The target is a PadR family transcriptional regulator from Bacillales, or possibly one domain of it. The site combines a loop, neighbouring strands and a helical face, mixing acidic side chains with hydrophobic patches.

Target sequence: MNNKVALTESIYYILLSLEEPLHGYGIIQKINRLSNDRIDMAAGTLYGALNTLIKKEWIELVSENGPKGKKEYQITDIGIEVLQQEILRLKELVTNGDLYLRGELY

The starting binder is an antibody Fv: VH: QVQLQESGPGLVKPSETLSLTCTVSGGFLFGYYLSWVRQPPGKGLEWIGYIKHNGKTSYNPSLKSRLTISVDMSKSQFSLTLSSATAADTAVYYCARMDQVKAVVQAGYWGQGTLVTVSS VL: DIVMTQSPLSLPVTPGEPASISCRSSQSLVSKYGHISLAWYLQKPGQSPQLLIYLASKRASGVPDRFSGSGSGTDFTLKISRVEAEDVGVYYCMQTLQEPFTFGQGTRLEIK

Structure prediction before any mutation:
Amino acid sequence: MNNKVALTESIYYILLSLEEPLHGYGIIQKINRLSNDRIDMAAGTLYGALNTLIKKEWIELVSENGPKGKKEYQITDIGIEVLQQEILRLKELVTNGDLYLRGELY
Amino acid sequence: QVQLQESGPGLVKPSETLSLTCTVSGGFLFGYYLSWVRQPPGKGLEWIGYIKHNGKTSYNPSLKSRLTISVDMSKSQFSLTLSSATAADTAVYYCARMDQVKAVVQAGYWGQGTLVTVSS
Amino acid sequence: DIVMTQSPLSLPVTPGEPASISCRSSQSLVSKYGHISLAWYLQKPGQSPQLLIYLASKRASGVPDRFSGSGSGTDFTLKISRVEAEDVGVYYCMQTLQEPFTFGQGTRLEIK
């Protein structure tokens, strides 16, 4: 798979939040906590992103009618691979940025 | 291609500590259950326990008092120690990476296994 | 602990004939999400176990169509529609509904 598309920050955090199954409001809360209160995602924006991620098979619906009727989502193996490639991309960016700040980037 | 490989001493003396390491190549540790399973010669499979990347563990109660599983994300390795070894611990030891589908866990990748003999 | 009981423990089969292996759990394997936490593994002679079936009925990648899994609740079956020589080995069912994860005793399939 040639994966050269950078993830948006929102997609990145959604994938990070779904190691274990989680429902939509729980995802919003976890993203807020992970971002140190910087990101406060609106519900409509979240559910649009979740639908897109399901179509891409990066996440899956693990329960349609769980207890209390809440849908729960979890990252798939495809999604983990996408996340891994994004982490590698970000490490390259940080490494080169650090080299620049030390005067060692050529 | 994900590959798992067990390594460690094949012979352990009674009362000493059994120690094994699983090296994962061609794949990722994050998001998986990193598991150990053993099989005494000529017998069935017994689940030992797992560790997740964040250090969370679960141990078979039959072994829990002697068992430690650990992970080193930087080396892409996870390890098993079993203290106070006895002849009953003689087995082929497998490491496995378990994934989730619909929140159900199964072992899609296994190491080749390594025989550990506990003998004086 | 969930006890997994397989039968038969030894299964001699004529090549080309069907085979059926039973696995029974001491309690339901249906998760809180409604999915069945039951998998089947084959350990060929001298090899590591390999995943055949997960979620009770889903074939793992590369597993031939002649393998099928079925069942619900506490009663599960692995079927081989036409046994081939390469199917020789020990078959294990495994539950992962609750810890400790447990295997059946194994069913040794042999060509007679």
């Amino acid at each position: 798979m040639n994966n050269k598309v950078a993830l948006t920050e929102s997609i990145y955090y959604i994938l990070l939040s779904l190691e274990e199954p989680l429902h939509g409001y729980g995802i919003i809360q976890k993203i807020n906590r992970l971002s140190n209160d910087r990101i406060d995602m609106a519900a409509g924006t979240l559910y649009g992103a979740l639908n897109t991620l399901i179509k891409k098979e990066w996440i899956e619906l693990v329960s349609e009618n769980g207890p209390k009727g809440k849908k729960e989502y979890q990252i798939t193996d495809i999604g983990i691979e996408v996340l891994q490639q994004e982490i590698l991309r970000l490490k390259e960016l940080v490494t080169n940025g650090d080299l620049y700040l030390r005067g060692e980037l050529y | 291609q994900v590959q798992l490989q067990e390594s460690g001493p094949g012979l352990v003396k009674p009362s000493e500590t059994l120690s094994l390491t699983c090296t994962v190549s061609g794949g990722f540790l994050f998001g998986y259950y990193l598991s150990w399973v053993r099989q005494p010669p000529g017998k069935g499979l017994e689940w030992i326990g797992y560790i997740k990347h964040n250090g969370k563990t679960s141990y078979n109660p039959s072994l829990k008092s002697r068992l430690t599983i650990s992970v080193d994300m930087s080396k892409s390795q996870f390890s098993l120690t079993l203290s106070s070894a006895t002849a009953a611990d003689t087995a082929v030891y497998y490491c496995a990476r378990m994934d989730q589908v619909k929140a159900v866990v199964q072992a899609g990748y296994w190491g080749q296994g390594t025989l550990v003999t506990v003998s004086s | 602990d969930i006890v997994m009981t397989q039968s038969p423990l030894s299964l001699p089969v004529t090549p080309g004939e069907p085979a059926s292996i039973s696995c029974r759990s001491s309690q339901s394997l249906v998760s809180k999400y409604g999915h069945i936490s039951l998998a089947w593994y084959l350990q060929k002679p001298g090899q590591s176990p390999q995943l055949l079936i997960y979620l009770a009925s889903k074939r793992a990648s590369g597993v031939p169509d002649r393998f099928s899994g079925s069942g619900s609740g506490t009663d599960f079956t692995l079927k081989i529609s036409r046994v081939e020589a390469e199917d020789v080995g020990v078959y294990y069912c495994m539950q992962t509904l609750q810890e400790p994860f447990t295997f059946g005793q194994g069913t040794r399939l042999e060509i007679k």

Numbering is sequential along each chain. Binder residues are marked VH or VL, and unmarked residues belong to the target. All structures and binding outcomes here come from computational prediction, not from measurement.

At the start, CDR-H1 lies against the helix carrying D77, I80 and Q84, while CDR-H2 meets the acidic loop residues E19 and E20. CDR-H3 and CDR-L1 reach the strands, around E60, V62, E72 and Q74.

## Round 1: CDR-H3 and CDR-L1

The variant with VH V101->L, VH A103->P and VL Y33->M is predicted to bind far worse than the starting design. The two VH residues only graze the target, but VL Y33 rests against P21, V62, S63 and E72 and hydrogen-bonds to E72. Methionine lacks both its ring and its hydroxyl, and proline constrains the CDR-H3 backbone. Either could matter, but the variant has no reliable pose to inspect.

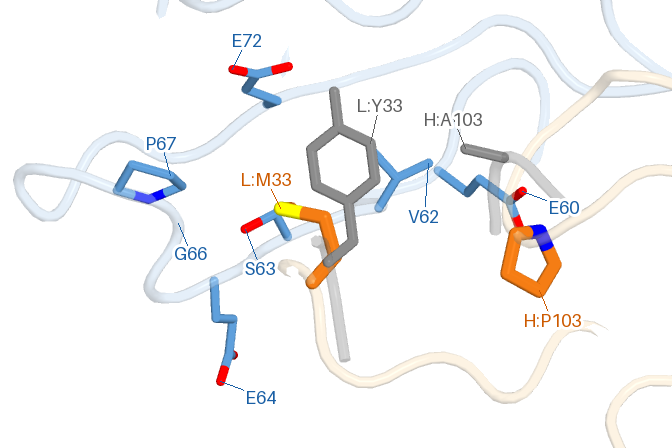
VL Y33->M and VH A103->P overlaid on the earlier pose near E60, V62 and E72, with old side chains gray, new ones orange and target residues blue. In every panel, a dashed line is a polar contact in that particular model; the description keeps to bonds found in a majority of the models.

## Round 2: CDR-H1 and CDR-H3

With VH Y32->L, VH K102->V and VH A103->W, predicted affinity falls sharply. The original tyrosine lies against D77 and I80, and the lysine hydrogen-bonds with E60 and L61. Tryptophan may be too bulky for a spot where alanine already brushes P21, V62 and Q74, though no dependable pose confirms this.

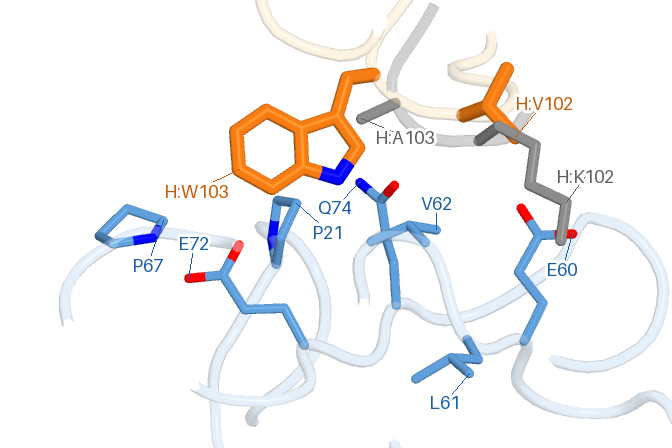
VH A103->W and VH K102->V near P21, E60, V62 and Q74.

## Round 3: Two arginines

For VH D99->R with VH Q100->R, the computed outcome is negative for binding. VH D99 sits near D77, where like charges should repel, so arginine looks a natural fit. The other swap, however, replaces a glutamine that hydrogen-bonds to Q74. The variant's placement is uncertain, and the two effects cannot be separated.

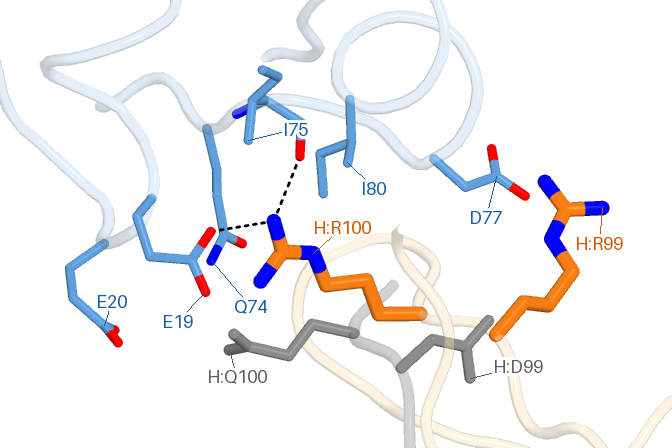
VH Q100->R and VH D99->R near E19, E20, Q74 and D77.

## Round 4: Three loops

VH F28->W, VH D99->E and VL Y33->P together are judged far worse for predicted binding. Tryptophan enlarges a ring that sits on I80 and Q84, glutamate keeps the negative charge near D77, and proline removes the tyrosine's broad contact and its bond to E72. No convincing pose emerges to show which matters most.

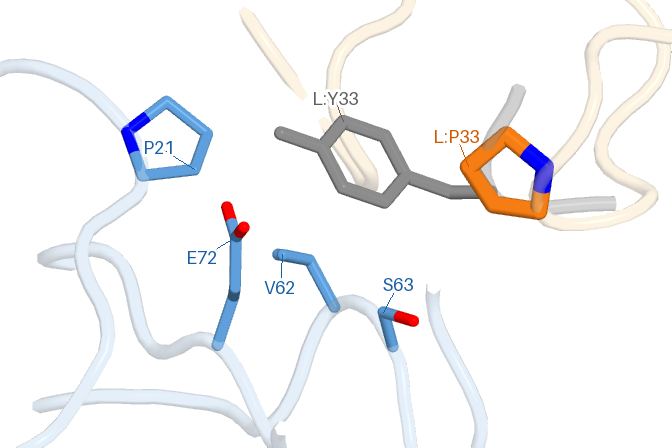
VL Y33->P overlaid on the earlier pose beside P21, V62, S63 and E72.

## Round 5: Histidine and alanine

Swapping in VH K102->H and VL Y33->A greatly lowers expected affinity. Histidine could in principle keep the lysine's backbone bond to E60, but alanine's methyl group cannot cover the surface that the tyrosine does. That loss is a plausible cause, although the complex is too uncertain to check.

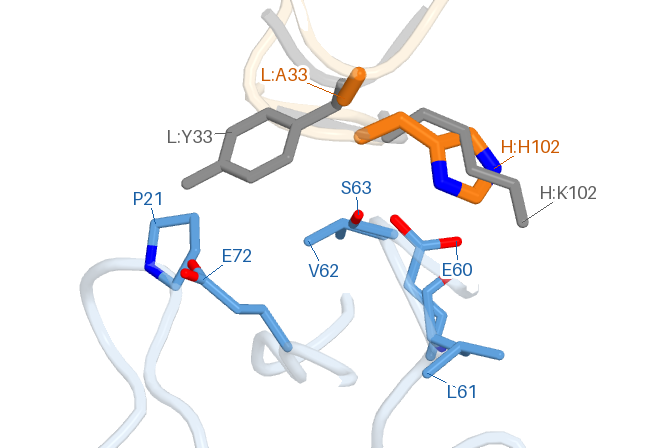
VL Y33->A and VH K102->H overlaid on the earlier pose near P21, E60, V62 and E72.

## Round 6: Three spots along the site

The computed result of VH F30->R, VH Q100->S and VL H35->L is strongly negative for binding, with no trustworthy pose. Arginine puts charge where phenylalanine skims the hydrophobic I80 and L83. Serine may be too short for the glutamine's bond to Q74, and leucine's side chain cannot replace the histidine's bond to the V62 backbone.

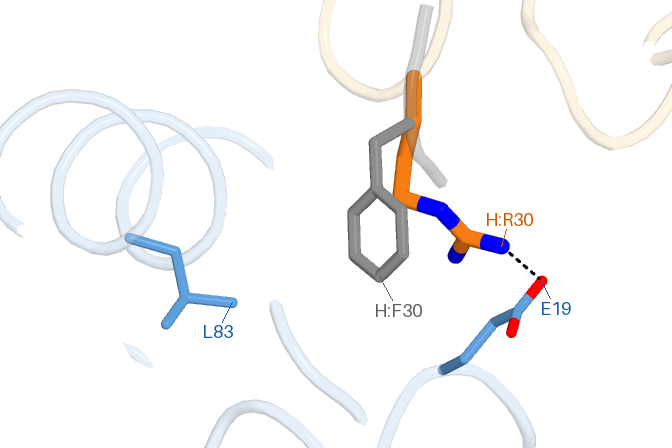
VH F30->R near E19 and L83.

## Round 7: Proline and arginine

VH Y32->P with VH A103->R is predicted to bind much worse. Proline takes away the ring lying on D77 and I80 and may reshape CDR-H1. Arginine, like the earlier tryptophan, brings a large side chain toward P21, V62 and Q74. Crowding is possible, but the variant cannot be placed with confidence.

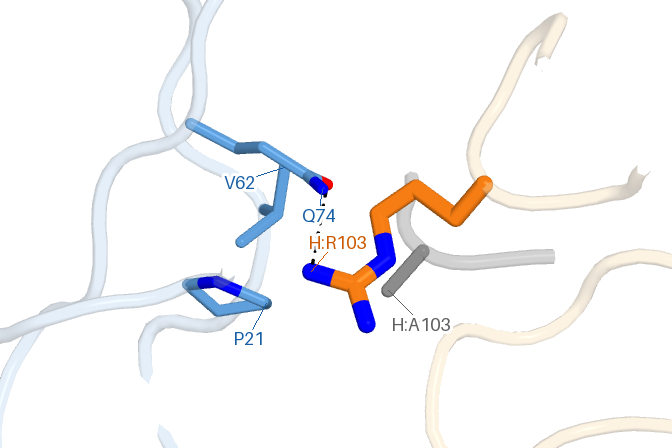
VH A103->R near P21, V62 and Q74.

## Round 8: Positions 32, 102 and 103 of VH

With VH Y32->M, VH K102->V and VH A103->N, modelled affinity roughly matches the best design so far, still the starting one. Valine keeps the backbone bond to E60 and nestles against E60 and V62, while asparagine touches P21 and hydrogen-bonds to Q74. Against that, methionine keeps D77 but loses I80, the bond to L61 goes, and VH K52 loses its salt bridge to E20. Gains and losses seem to cancel, and the swaps are not kept.

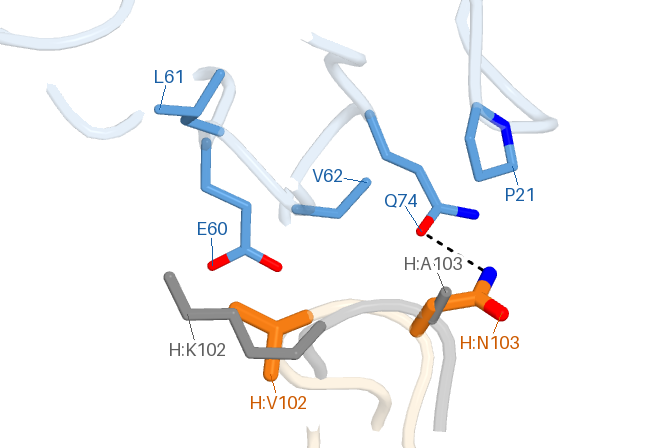
VH K102->V and VH A103->N near P21, E60, V62 and Q74.

## Round 9: Valine and glutamate

VH G31->V with VH D99->E computes as about flat for binding. Valine settles against E19 and I80, which glycine hardly reaches, suggesting room for a side chain here. Glutamate leaves the like-charge pairing with D77 unresolved. Neither swap is carried forward.

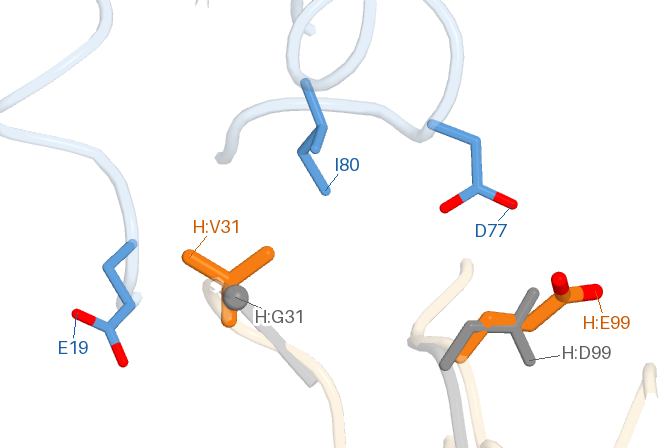
VH G31->V and VH D99->E near E19, D77 and I80.

## Round 10: Three smaller side chains

The combination of VH Y32->F, VH A103->G and VL Y33->S is judged far worse for predicted binding. The VH swaps trim only a hydroxyl and a methyl group. In VL, serine keeps a hydroxyl but lacks the ring that covers P21 and V62 and holds that hydroxyl out toward E72. This is the likeliest suspect, though no firm pose supports the inference.

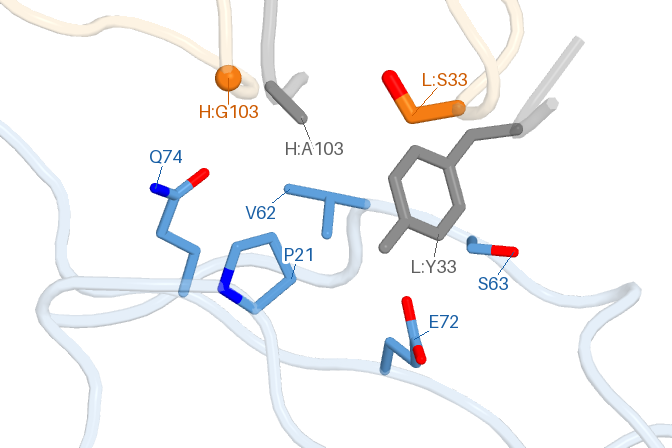
VL Y33->S and VH A103->G near P21, V62, E72 and Q74.

## Round 11: Aspartate and histidine

VH F28->D with VH Q100->H brings a steep drop in predicted affinity. Aspartate is a poor substitute for a ring resting on I80 and Q84, and adds negative charge near an acidic site. Histidine may not reproduce the glutamine's bond to Q74. Again the pose is unresolved.

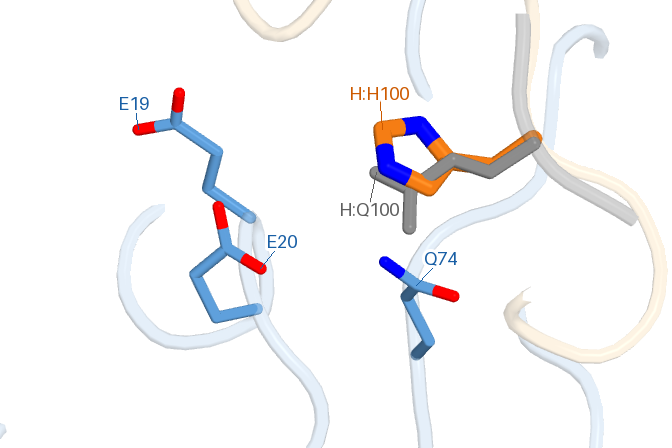
VH Q100->H overlaid on the earlier pose near E19, E20 and Q74.

## Round 12: Three swaps in CDR-H3

For VH D99->R, VH K102->L and VH A103->G, the computed outcome is strongly positive for binding. Arginine lies against D77 and forms a salt bridge, turning a likely repulsion into an attraction. Leucine gives up the bond to L61 but keeps the backbone bond to E60 and leans on that residue. Glycine makes only light contact, and the retained VH Q100 now fits more closely against Q74.

Charge reversal is an appealing explanation, but it is not isolated, and the same arginine appears in round 3's weaker prediction, where VH Q100 is also replaced. All three swaps carry forward in the new best design so far.

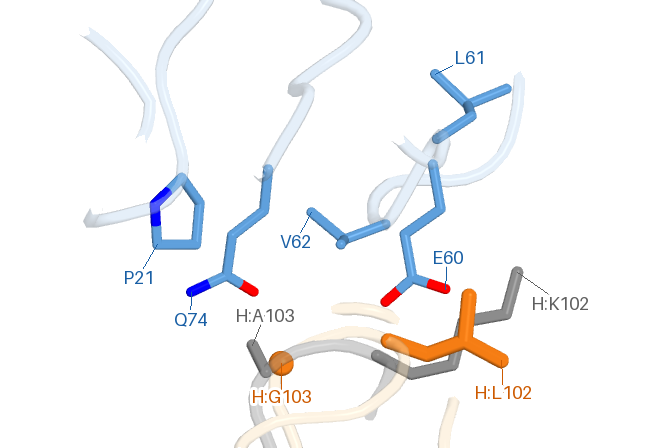
VH K102->L and VH A103->G near E60, L61, V62 and Q74.

## Round 13: Isoleucine and arginine

VH F30->I with VH Q100->R is predicted to bind far worse than the best design so far. The phenylalanine now rests on E19 and L83, and the glutamine both touches and hydrogen-bonds to Q74. Isoleucine has less reach and arginine more, so either could spoil the fit. No reliable pose distinguishes them.

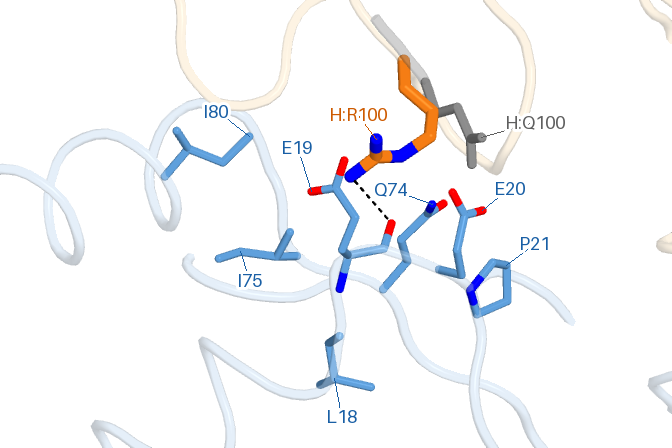
VH Q100->R near E19, E20, Q74 and I75.

## Round 14: Phenylalanine and glutamate

With VH G31->F and VH M98->E, predicted affinity rises. Glycine offers a backbone bond to E19, whereas phenylalanine spreads across L16, E19, I75, I80 and L83, a mostly hydrophobic patch well suited to a ring. Its neighbour VH F30 loses contact with E19. VH position 98 makes no lasting target contact before or after, so the ring is the more visible explanation, though glutamate could act indirectly. Both swaps join the best design so far.

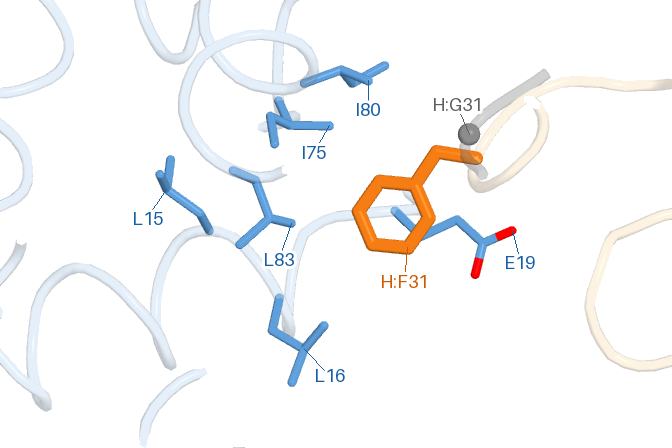
VH G31->F among L16, E19, I75, I80 and L83.

## Round 15: CDR-H1 and CDR-H2

VH G27->P with VH K52->N computes as strongly negative for binding, and yields no dependable pose. The lysine forms salt bridges with E19 and E20, which neutral asparagine cannot do. The glycine has no steady target contact, but proline there could distort CDR-H1.

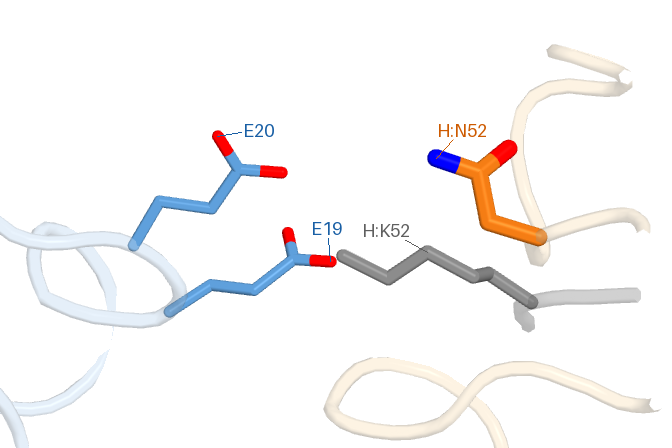
VH K52->N beside E19 and E20.

## Round 16: Both ends of the site

The variant with VH F28->V, VH L102->W and VL Y33->R is judged worse for predicted binding. Valine still touches I80 and Q84. Tryptophan shifts to V62 and loses the backbone bond to E60. Arginine makes a salt bridge with E72 and keeps P21, but gives up the tyrosine's contact with V62, S63, G66 and P67. Elsewhere, VH R99 gains a salt bridge to E60 while VH H53 loses its bond to E19. The new charge pairs apparently do not repay the lost fit.

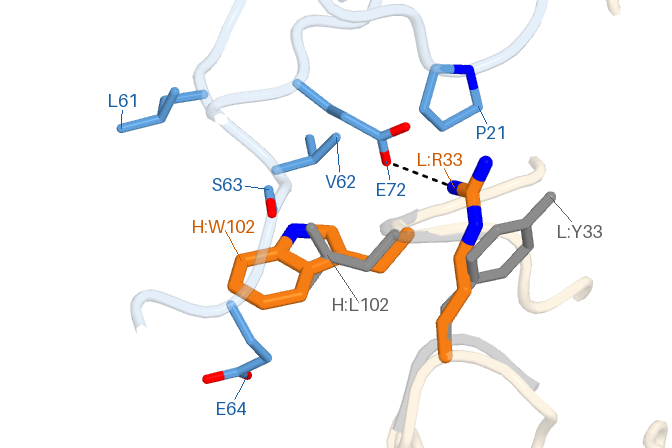
VL Y33->R and VH L102->W near P21, V62 and E72, with the earlier binder overlaid on the new pose.

## Round 17: Tyrosine and arginine

VH H53->Y with VH Q100->R sharply reduces expected affinity. Tyrosine loses the histidine's bond to E19 and finds no steady replacement. Arginine only grazes E20 and Q74, both of which the glutamine hydrogen-bonds to in the best design so far. The backbone bond from VH L102 to E60 also disappears, suggesting that the disturbance spreads along CDR-H3.

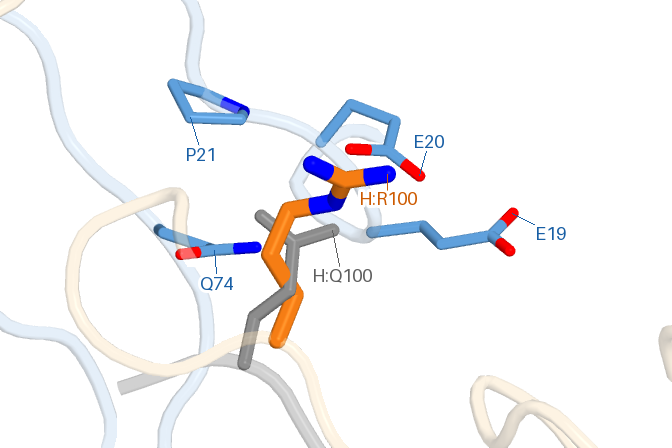
VH Q100->R near E19, E20, P21 and Q74.

## Round 18: The same pair with a leucine

For VH H53->Y, VH Q100->R and VH A107->L, the computed outcome is about level with the best design so far. Tyrosine again makes no steady contact. This time arginine hydrogen-bonds to the E19 backbone, bonds to D77 through its own backbone and touches I80, while VH R99 loses its salt bridge to D77.

The leucine is the only difference from round 17, so it accounts for the predicted recovery. It has no steady target contact itself, and may instead alter how CDR-H3 sits. These swaps are not kept.

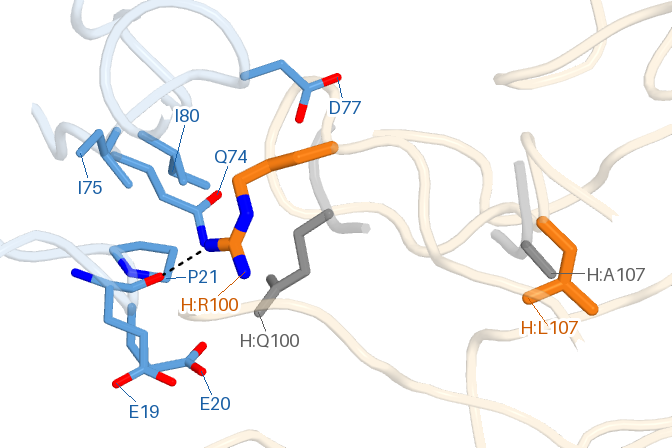
VH Q100->R and VH A107->L, with E19, Q74, D77 and I80 drawn.

## The resulting design

The overall best is the round 14 design, carrying VH G31->F, VH M98->E, VH D99->R, VH K102->L and VH A103->G. It is predicted to bind far better than the start, with moderate confidence in the modelled interface.

Its sequence: VH: QVQLQESGPGLVKPSETLSLTCTVSGGFLFFYYLSWVRQPPGKGLEWIGYIKHNGKTSYNPSLKSRLTISVDMSKSQFSLTLSSATAADTAVYYCARERQVLGVVQAGYWGQGTLVTVSS VL: DIVMTQSPLSLPVTPGEPASISCRSSQSLVSKYGHISLAWYLQKPGQSPQLLIYLASKRASGVPDRFSGSGSGTDFTLKISRVEAEDVGVYYCMQTLQEPFTFGQGTRLEIK

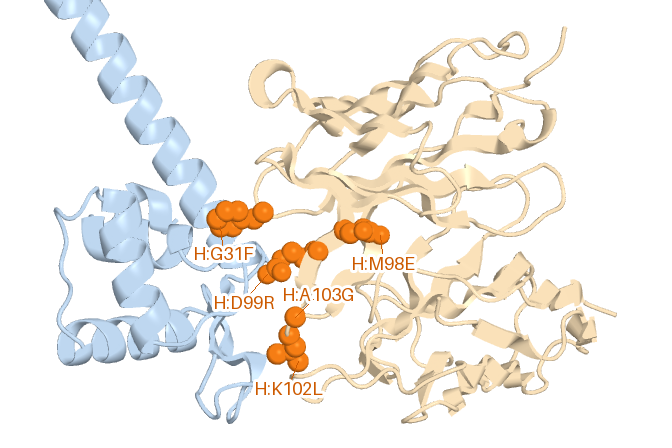
The whole final complex, with the target pale blue, the binder pale orange and side chains that differ from the start shown as orange spheres.

## What this target wants

Since every round combines swaps, these preferences are inferences. On the helical face, the predictions favor an aromatic cluster: VH F28 on I80 and Q84, VH F30 on L83 and I87, VH F31 on the patch around L16 and I75, and VH Y32 on I80 and D77.

At the acidic residues they favor positive charges and hydrogen bonds: VH K52 with E19 and E20, VH H53 with E19, and VH R99 with D77. VH Q100 links E20 and Q74, and arginine holds level there only alongside VH L107. A moderate hydrophobic side chain suits VH 102, with its backbone bonded to E60, and a small residue suits VH 103, where glycine's backbone bonds to Q74. VL Y33 supplies a broad ring and a hydroxyl for E72, while VL H35 bonds to the V62 backbone.

The predictions argue against negative charge facing D77, charged replacements in the aromatic cluster, very bulky residues at VH 102 and VH 103, and prolines in these loops. They also favor leaving VL Y33 in place, since every variant that replaces it is predicted to bind worse.